Side-chain replacements in an antibody Fv modelled against an Emmerichvirinae phage protein

The target was a phage protein from Emmerichvirinae, or possibly one domain of it.

Target sequence: MKIKYVNYNYIPVDFHGICLIVPYKFKDGWVAMNDGGTVFAFINRPHSSLGYWLDDKPGFDTETIATVETDIPWCDTIVRVMK

Starting Fv, numbered sequentially along each chain: VH: QVQLTESGPGLVAPSQSLSITCTVSGFSVTDYYMHWVRQPPGKGLEWLVVILTNEKILYNSALKSRLSISKDNSKSQVFLKMNSLQTDDTAMYYCAREGRTTYWGQGTTLTVSS VL: DIELTQSPATLSVTPGDSVSLSCRASQSVYDVLHWYQQKSHESPRLLIKYASESVSGIPSRFSGSGSGTDFTLSINSVETEDFGMYFCQQIHSAPVTFGGGTKLEIK

This is the structural model for those sequences.
């Protein structure tokens, strides 16, 4: 049996009192929750429109992180990955 | 440089259908929300429809039954179709690319008249 | 639907005056509020994005402030090319809506 390790790093993020785990490529990036509770990670600071967060720069990767239930309005949820 | 150019038939008869094309350059239509907005002569702006980057479509509910939007990414084009035209559909029709900064085309005039 | 109410409907000023235009939303749009200028027979021109963010190529005499439901476009020292219609737009939630406009005209 042969093992090939895939080297990846994850970073914990305090998302309004909830610990979320994001890939390291987002270390200088942002996490925000869309309307409906789906949380995404972004490389560049996103902007909000029509219930969604969009990376300010097109063509950069985004990633679905979690689904969250919260009373926080979705427009107020953006946080930095690393402080 | 970001450019948007609308083209359409100009004049159509009542009850017929409209097809307007927005041809773009300087960006990919898959990367931005693409909107259609109209402005009747001497009146304010009325939002019609948007196609989102995930292909979800949101409509002005008053017009939803008559509107469709589509895009062709390989041709850098967005299309508006509107059925059952009436004289009060006479307006300037604009496409717009929404992002951090929103860009508008110059518009194309539609006149609905016998 | 989020209604945007602009006031005043018409604002008559002399070049060199400073003015403020109001836009009020019927419910919070956070900062997702944009300001446009429109001159006769032209497409809308974006002046201010996200309530207060500057737009490249727009003179610095234009500025925006506010959040939530109350927004202001300010023009410091109006110039003759500034006369025309001004609209606010919200894109916080569908349907996208526009204000009725403020006409800025020469006194």
């Amino acid at each position: 049996m042969k093992i090939k390790y895939v080297n990846y790093n994850y970073i914990p993020v305090d998302f309004h009192g909830i610990c979320l785990i994001v890939p390291y490529k987002f270390k200088d990036g942002w996490v925000a929750m869309n309307d409906g509770g789906t949380v995404f990670a972004f490389i560049n600071r996103p902007h909000s429109s029509l219930g969604y967060w969009l990376d300010d720069k097109p063509g950069f990767d985004t990633e679905t992180i979690a689904t969250v239930e919260t009373d926080i309005p979705w427009c107020d949820t953006i946080v930095r990955v690393m402080k | 440089q970001v450019q948007l150019t609308e083209s359409g038939p100009g004049l159509v008869a009542p009850s017929q259908s409209l097809s307007i094309t927005c041809t773009v350059s300087g960006f990919s239509v898959t990367d931005y929300y693409m909107h259609w907005v109209r402005q009747p002569p001497g009146k304010g702006l009325e939002w019609l429809v948007v196609i989102l980057t995930n292909e979800k479509i949101l409509y002005n509910s008053a017009l939803k039954s008559r509107l469709s939007i589509s895009k062709d990414n390989s041709k850098s084009q967005v299309f508006l179709k509107m059925n059952s035209l009436q004289t009060d559909d006479t307006a300037m029709y604009y496409c717009a690319r929404e992002g951090r900064t929103t860009y508008w085309g110059q518009g194309t005039t539609l006149t609905v008249s016998s | 639907d989020i209604e945007l109410t602009q006031s005043p409907a018409t604002l008559s000023v002399t070049p060199g005056d400073s003015v403020s235009l109001s836009c009020r939303a019927s419910q919070s749009v956070y900062d997702v509020l944009h300001w446009y200028q429109q001159k006769s027979h032209e497409s809308p021109r974006l002046l201010i994005k996200y309530a207060s963010e500057s737009v490249s190529g727009i003179p610095s005499r234009f500025s925006g402030s506010g959040s939530g439901t109350d927004f202001t476009l300010s023009i410091n020292s109006v110039e003759t090319e500034d006369f025309g219609m001004y609209f606010c737009q919200q894109i916080h939630s569908a349907p996208v809506t526009f204000g009725g406009g403020t006409k800025l005209e020469i006194k």

All structures were predicted, and all effects on binding were computed from them rather than measured.

The first variant, light tyrosine 30 to arginine, was built from the starting design and was predicted to be the weaker binder. Tyr30, in CDR-L1, had packed on target Cys75. Arginine kept that contact and added a salt bridge to target Asp76, so the contacts did not explain the decline. An exposed charge pair may repay little of the cost of shedding water and immobilising a flexible side chain.

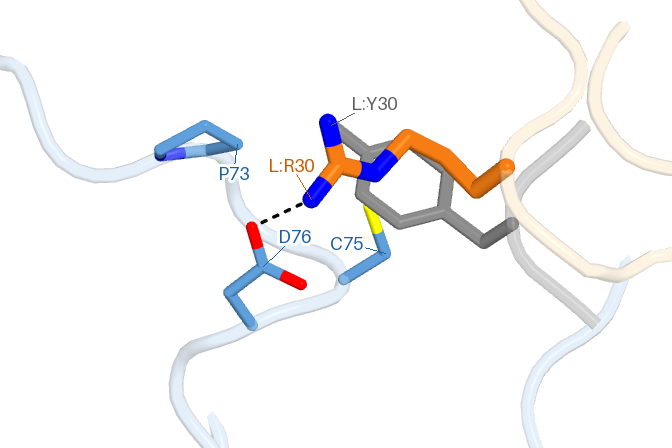
Light tyrosine 30 to arginine beside target Pro73, Cys75 and Asp76, with the old side chain gray, the new one orange and target residues blue. Only one of the repeated predictions is pictured each time, with dashes for its possible hydrogen bonds; a bond that most other predictions lack is treated as absent in the text.

Taken on its own, light valine 32 to isoleucine appeared neutral for predicted binding. Valine had only grazed target Ser48, whereas the longer isoleucine packed on Ser48 and Trp74. Heavy Arg100 also gained polar contacts, but the heavy chain lost packing on target Pro58 and Leu50. These changes may have cancelled, and valine was retained.

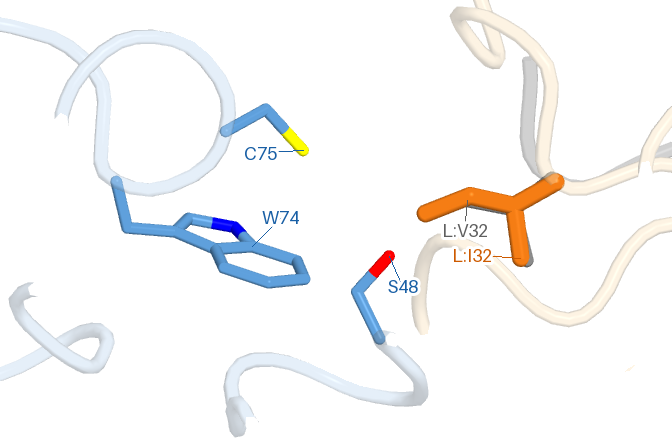
Light valine 32 to isoleucine, with target Ser48, Trp74 and Cys75.

Replacing heavy aspartate 31 with isoleucine raised the expected affinity, and this variant became the best design so far. The CDR-H1 aspartate had rested on target Pro58, while isoleucine merely brushed Phe60. Heavy Tyr32 shifted from target Pro58 to Asp56, and heavy Arg100 traded packing on Asp56 for a backbone hydrogen bond. Any benefit probably came from this rearrangement, since isoleucine itself touched so little.

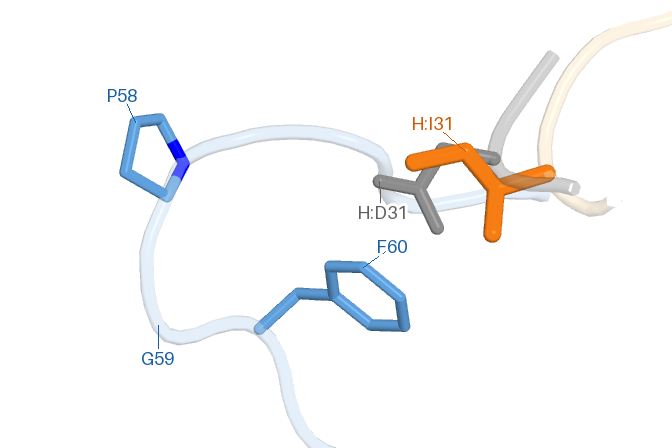
Heavy aspartate 31 to isoleucine, with target Pro58, Gly59 and Phe60.

Against the best design so far, heavy glycine 99 to arginine with light isoleucine 91 to valine likely won on modelled binding, and both were carried forward. Gly99, in CDR-H3, had scarcely reached target His47 and Asp56. Arginine packed on His47 and Pro58 and hydrogen-bonded to the Asp55 backbone, while heavy Arg100 formed a salt bridge with target Asp56. In CDR-L3, valine preserved isoleucine's packing and backbone hydrogen bond with target Leu50. The contact changes pointed to arginine, although neither replacement was tested alone.

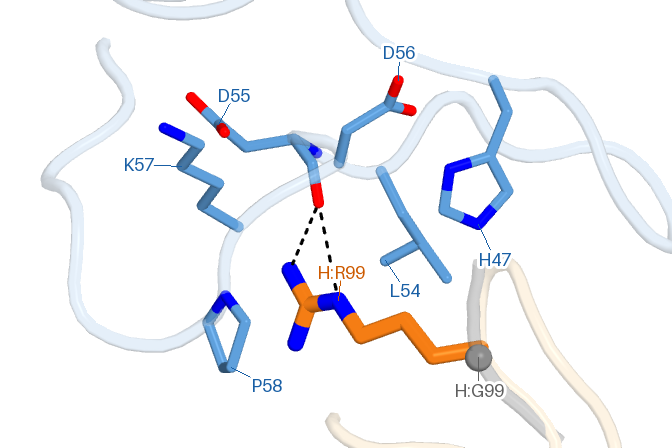
Heavy glycine 99 to arginine, with target His47, Leu54, Asp55, Asp56, Lys57 and Pro58.

With heavy isoleucine 31 returned to aspartate, predicted binding came out stronger again, and the reversal was kept. Both residues packed on target Pro58 in this background, so the contacts offered no explanation. The preference at this position seemed to depend on its surroundings, and the newly introduced heavy Arg99 may have made a negative charge more welcome.

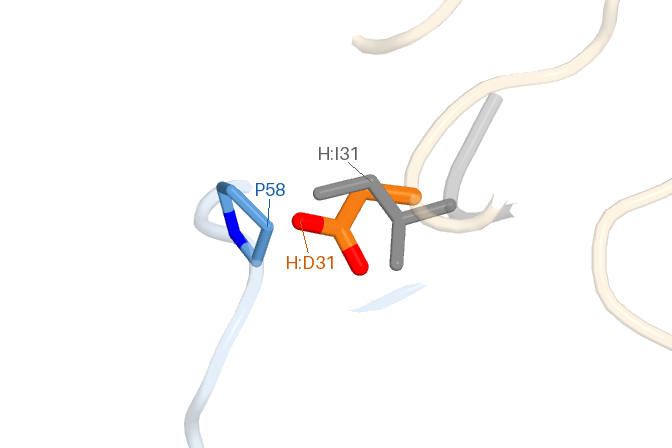
Heavy isoleucine 31 to aspartate, with target Pro58.

The modelled complex bearing heavy histidine 35 to tyrosine was likely looser than that of the best design so far. His35, at the end of CDR-H1, had lightly touched target Leu50. Tyrosine made no steady target contact, and heavy Arg99 lost its packing on target His47. This position usually lies near the junction of the variable domains, where a different side chain could disturb the surrounding loops.

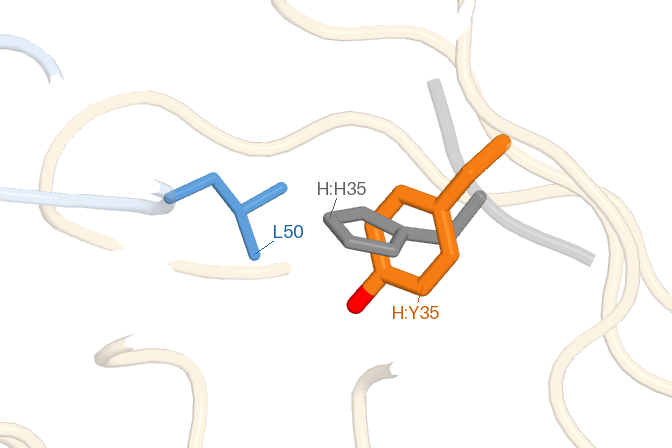
Heavy histidine 35 to tyrosine, with target Leu50.

A variant combining heavy tyrosine 33 to asparagine and heavy arginine 99 to leucine was predicted to be a far weaker binder. The CDR-H1 tyrosine had covered target Leu50 and Leu54, whereas the small, polar asparagine only skimmed Tyr52. Leucine retained arginine's packing on Leu54 but lost His47, Pro58 and the hydrogen bond to the Asp55 backbone. Heavy Arg100 also lost its salt bridge. Hydrophobic cover and polar anchoring had been removed together, so their costs could not be separated.

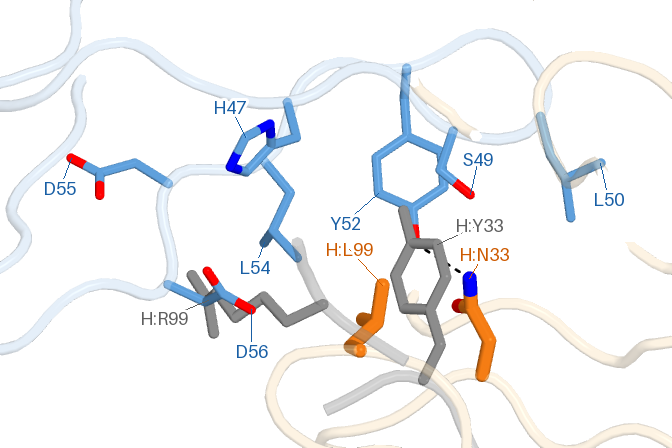
Heavy arginine 99 to leucine and tyrosine 33 to asparagine, with target His47, Ser49, Leu50, Tyr52, Leu54, Asp55 and Asp56.

Taken together, light valine 91 to tyrosine and light histidine 92 to tyrosine appeared to disfavor binding in the prediction. Both CDR-L3 positions kept their backbone hydrogen bonds to target Leu50. Tyr92 added hydrogen bonds to target Gly51 and Trp74 and packing on Cys75, but Tyr91 no longer packed on Leu50. Losing that close aliphatic fit may have outweighed the additions.

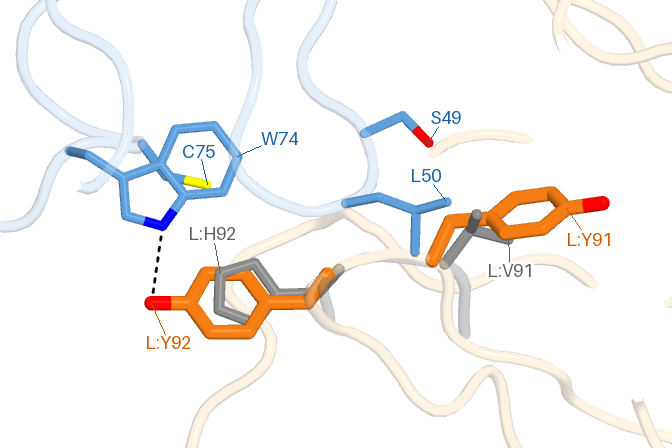
Light histidine 92 to tyrosine and valine 91 to tyrosine, with target Ser49, Leu50, Trp74 and Cys75.

When the binder carried heavy histidine 35 to glutamine, its expected affinity fell. Like tyrosine, glutamine gave up the faint contact with target Leu50, although nothing changed elsewhere. Since both a larger ring and a flexible amide fared worse, histidine may have had a specific role in shaping the site around Leu50.

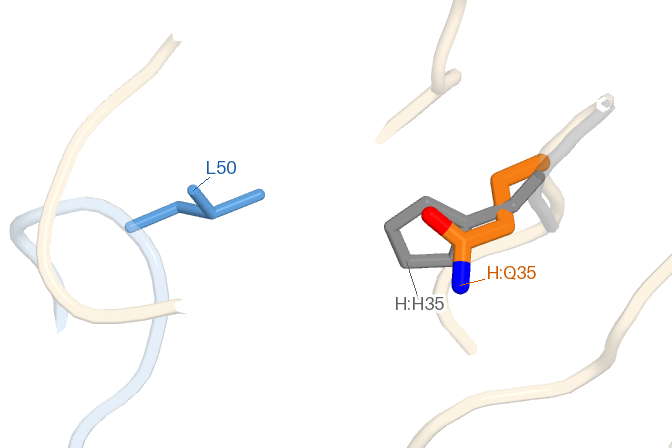
Heavy histidine 35 to glutamine, with target Leu50.

Against the best design so far, heavy tyrosine 33 to tryptophan with heavy arginine 99 to lysine likely lost on modelled binding, and by a wide margin. Tryptophan extended the ring's contacts from target Leu50 and Leu54 to Ser49 and Tyr52. Lysine, however, only grazed target Asp55 and Asp56, giving up arginine's packing and hydrogen bond, and heavy Asp31 left target Pro58. Preserving the positive charge was evidently insufficient in this combination.

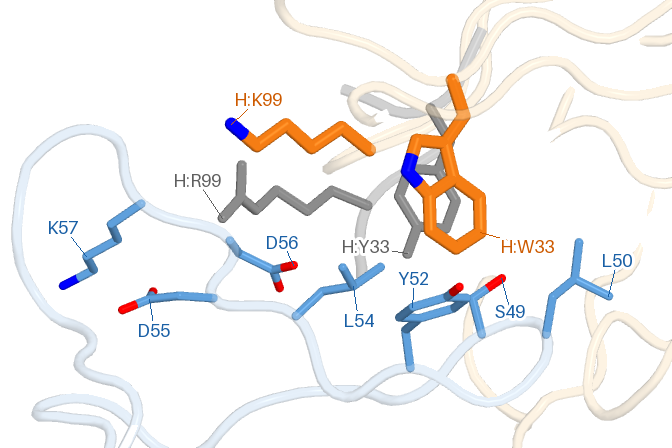
Heavy arginine 99 to lysine and tyrosine 33 to tryptophan, with target Ser49, Leu50, Tyr52, Leu54, Asp55, Asp56 and Lys57.

With heavy arginine 99 to lysine and light tyrosine 30 to phenylalanine, predicted binding came out far weaker. Here lysine hydrogen-bonded to target His47 and the Asp55 backbone and lay against Asp56, but it lacked arginine's packing on His47, Leu54 and Pro58. Phenylalanine kept target Cys75 and Asp76 while losing Pro73, which tyrosine reached in the best design so far. Every variant that removed Arg99 had declined sharply, suggesting that its broad, flat guanidinium group mattered, although each also carried another replacement.

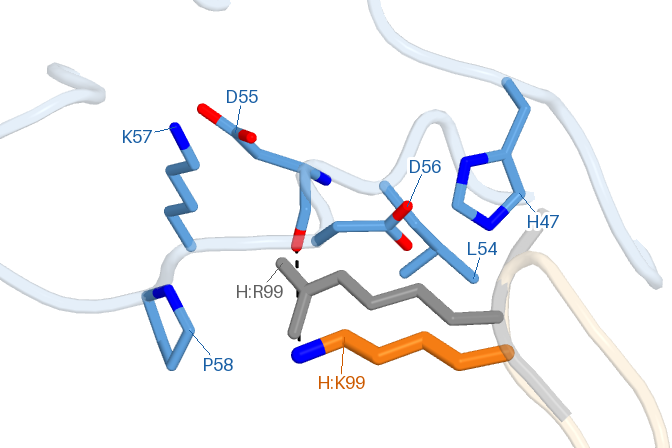
Heavy arginine 99 to lysine, with target His47, Leu54, Asp55, Asp56, Lys57 and Pro58.

The complex formed with heavy aspartate 31 to phenylalanine and light histidine 92 to tryptophan was computed to be looser. Phenylalanine added target Gly59 to the Pro58 contact, and tryptophan added packing on target Cys75 and a backbone hydrogen bond to Gly51. Light Tyr30, meanwhile, lost its packing on target Asp76. The larger ring at light 92 may have crowded this neighbor, but the contacts did not settle which replacement was responsible.

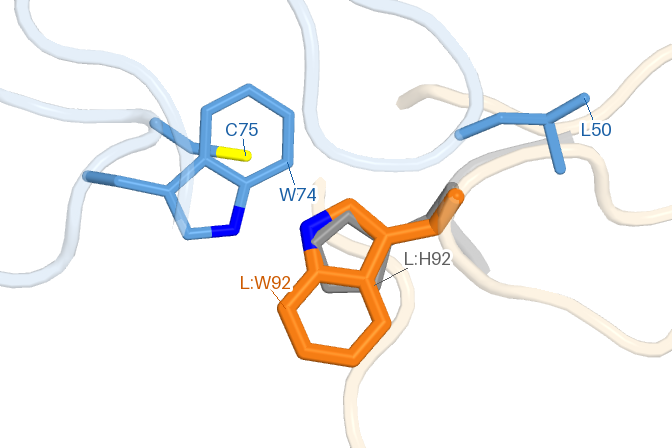
Light histidine 92 to tryptophan, with target Leu50, Trp74 and Cys75.

A variant with only heavy tyrosine 33 to tryptophan was built from the best design so far and was predicted to bind more weakly. The indole again added target Ser49 and Tyr52 to the Leu50 and Leu54 contacts, but heavy Arg99 slipped off target His47 and light Tyr30 off target Asp76. The extra bulk may have altered how the Fv was seated. This decline was smaller than when Lys99 accompanied it, further supporting the value of Arg99.

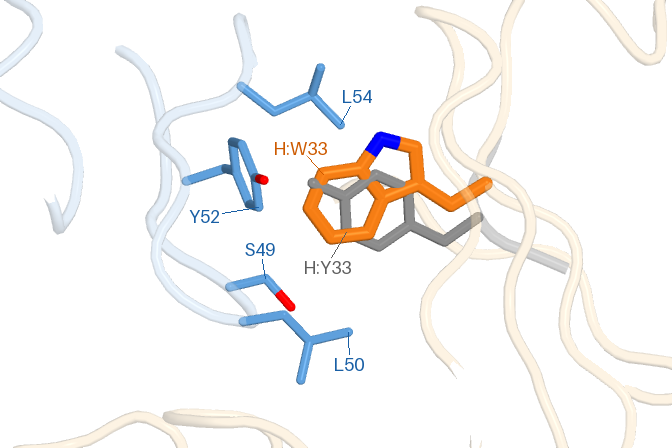
Heavy tyrosine 33 to tryptophan, with target Ser49, Leu50, Tyr52 and Leu54.

By itself, light tyrosine 30 to proline appeared to leave predicted binding unchanged and was not adopted. Proline packed only on target Cys75, relinquishing Pro73 and Asp76. Either those contacts contributed little, or a stiffer loop compensated for their loss.

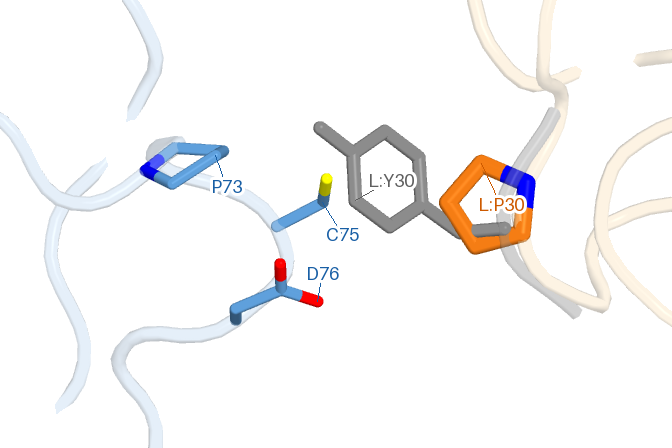
Light tyrosine 30 to proline, with target Pro73, Cys75 and Asp76.

When the binder carried heavy aspartate 31 to isoleucine and light valine 91 to leucine, its expected affinity dropped. Isoleucine packed on target Pro58 as aspartate had, but this position had already favored aspartate alongside heavy Arg99. Leucine kept the backbone hydrogen bond to target Leu50 yet lost the packing, as tyrosine had. Only the beta-branched valine and isoleucine had maintained that fit, although leucine's own cost remained uncertain.

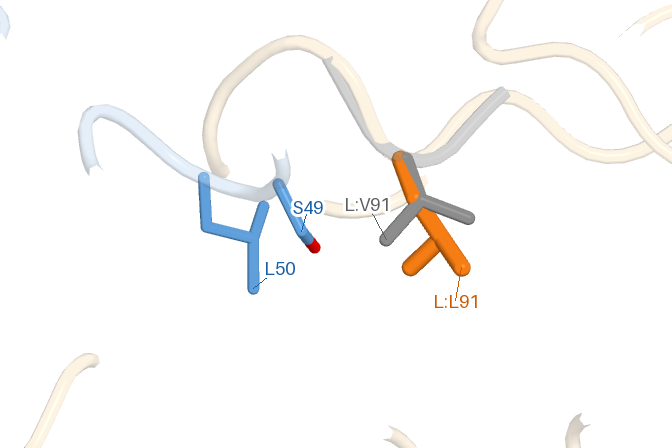
Light valine 91 to leucine, with target Ser49 and Leu50.

Against the best design so far, heavy tyrosine 33 to phenylalanine with light tyrosine 30 to tryptophan likely won on modelled binding, and both were retained. Phenylalanine kept target Leu50 and Leu54 and added Ser49, presenting a compact, nonpolar ring to a largely hydrophobic patch. Tryptophan preserved the packing on target Pro73, Cys75 and Asp76 and hydrogen-bonded to Asp76, presumably through its indole nitrogen. Either replacement, or both, could have supplied the gain.

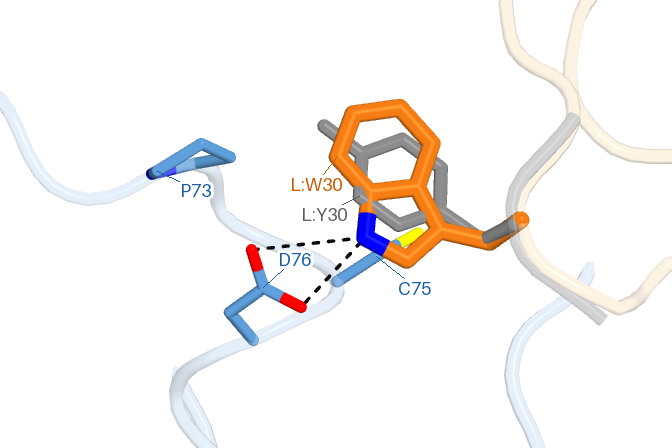
Light tyrosine 30 to tryptophan, with target Pro73, Cys75 and Asp76.

With heavy arginine 100 to serine and light tryptophan 30 to phenylalanine, predicted binding came out about equal, and neither was kept. Serine still touched target Asp56 but lost the salt bridge to it and the contacts with His47. Phenylalanine kept the packing while dropping the hydrogen bond to target Asp76. Light Glu53, however, gained a salt bridge with target Arg45 and a hydrogen bond to His47, which may have offset these losses.

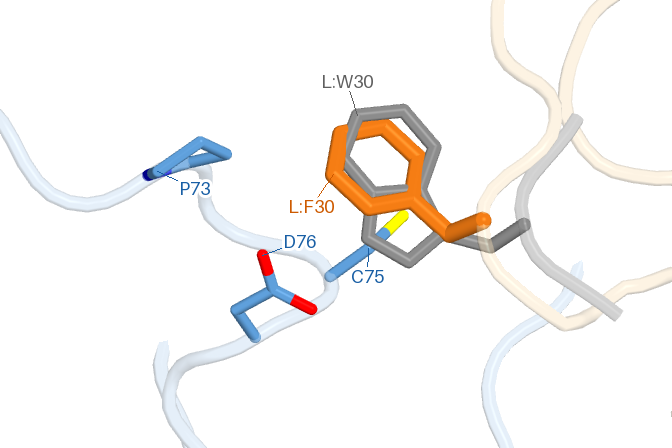
Light tryptophan 30 to phenylalanine, with target Pro73, Cys75 and Asp76.

The modelled complex bearing heavy lysine 56 to arginine was likely no tighter or looser, and lysine stayed. This CDR-H2 residue had hardly touched target Tyr52, whereas arginine hydrogen-bonded to it. A bond at the edge of an interface, where water competes, may add little.

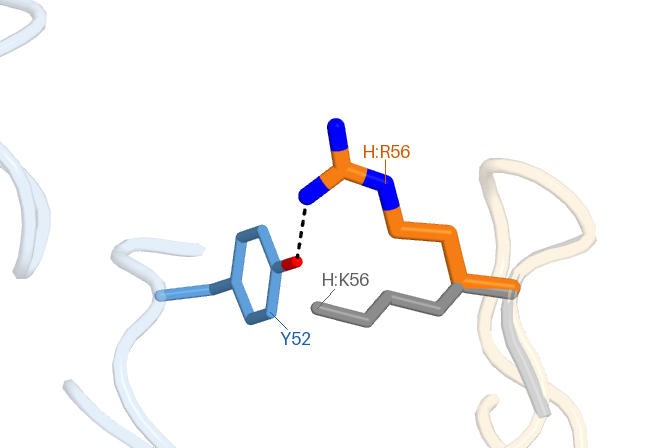
Heavy lysine 56 to arginine, with target Tyr52.

The best design overall differed from the start by heavy tyrosine 33 to phenylalanine, heavy glycine 99 to arginine, light tyrosine 30 to tryptophan and light isoleucine 91 to valine. It was predicted to bind far better than the starting design, with a confidently modelled interface.

Final sequence: VH: QVQLTESGPGLVAPSQSLSITCTVSGFSVTDYFMHWVRQPPGKGLEWLVVILTNEKILYNSALKSRLSISKDNSKSQVFLKMNSLQTDDTAMYYCARERRTTYWGQGTTLTVSS VL: DIELTQSPATLSVTPGDSVSLSCRASQSVWDVLHWYQQKSHESPRLLIKYASESVSGIPSRFSGSGSGTDFTLSINSVETEDFGMYFCQQVHSAPVTFGGGTKLEIK

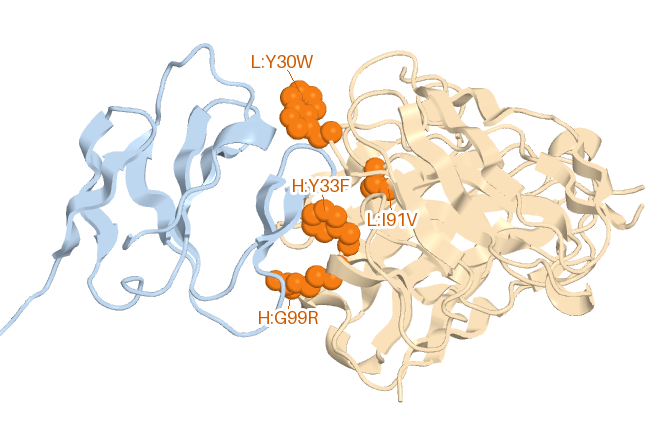
The whole final complex, with the target pale blue, the binder pale orange and side chains that differ from the start as orange spheres.

The predictions favored a binder that enclosed target Leu50, with a phenylalanine-sized ring at heavy 33, leucine at heavy 58, a beta-branched residue at light 91 and backbone hydrogen bonds from light 91 and 92. Heavy Leu52 on target Tyr52, heavy Glu98 on target Ser49 and light Tyr50 on target His47 and Ser48 surrounded this core but were never varied. The target surface from His47 to Pro58 favored arginine at heavy 99, accompanied by aspartate at heavy 31, while the salt bridge from heavy Arg100 seemed more replaceable. Target Pro73, Cys75 and Asp76 accepted several uncharged rings at light 30, with tryptophan in the best design.

The predictions argued against replacing heavy His35 or Arg99, and against tryptophan at heavy 33 or arginine at light 30. Less certainly, they disfavored asparagine at heavy 33, leucine or tyrosine at light 91 and larger rings at light 92. Additional contacts alone were a poor guide, and the favored side chains generally fitted without displacing their neighbors from the target.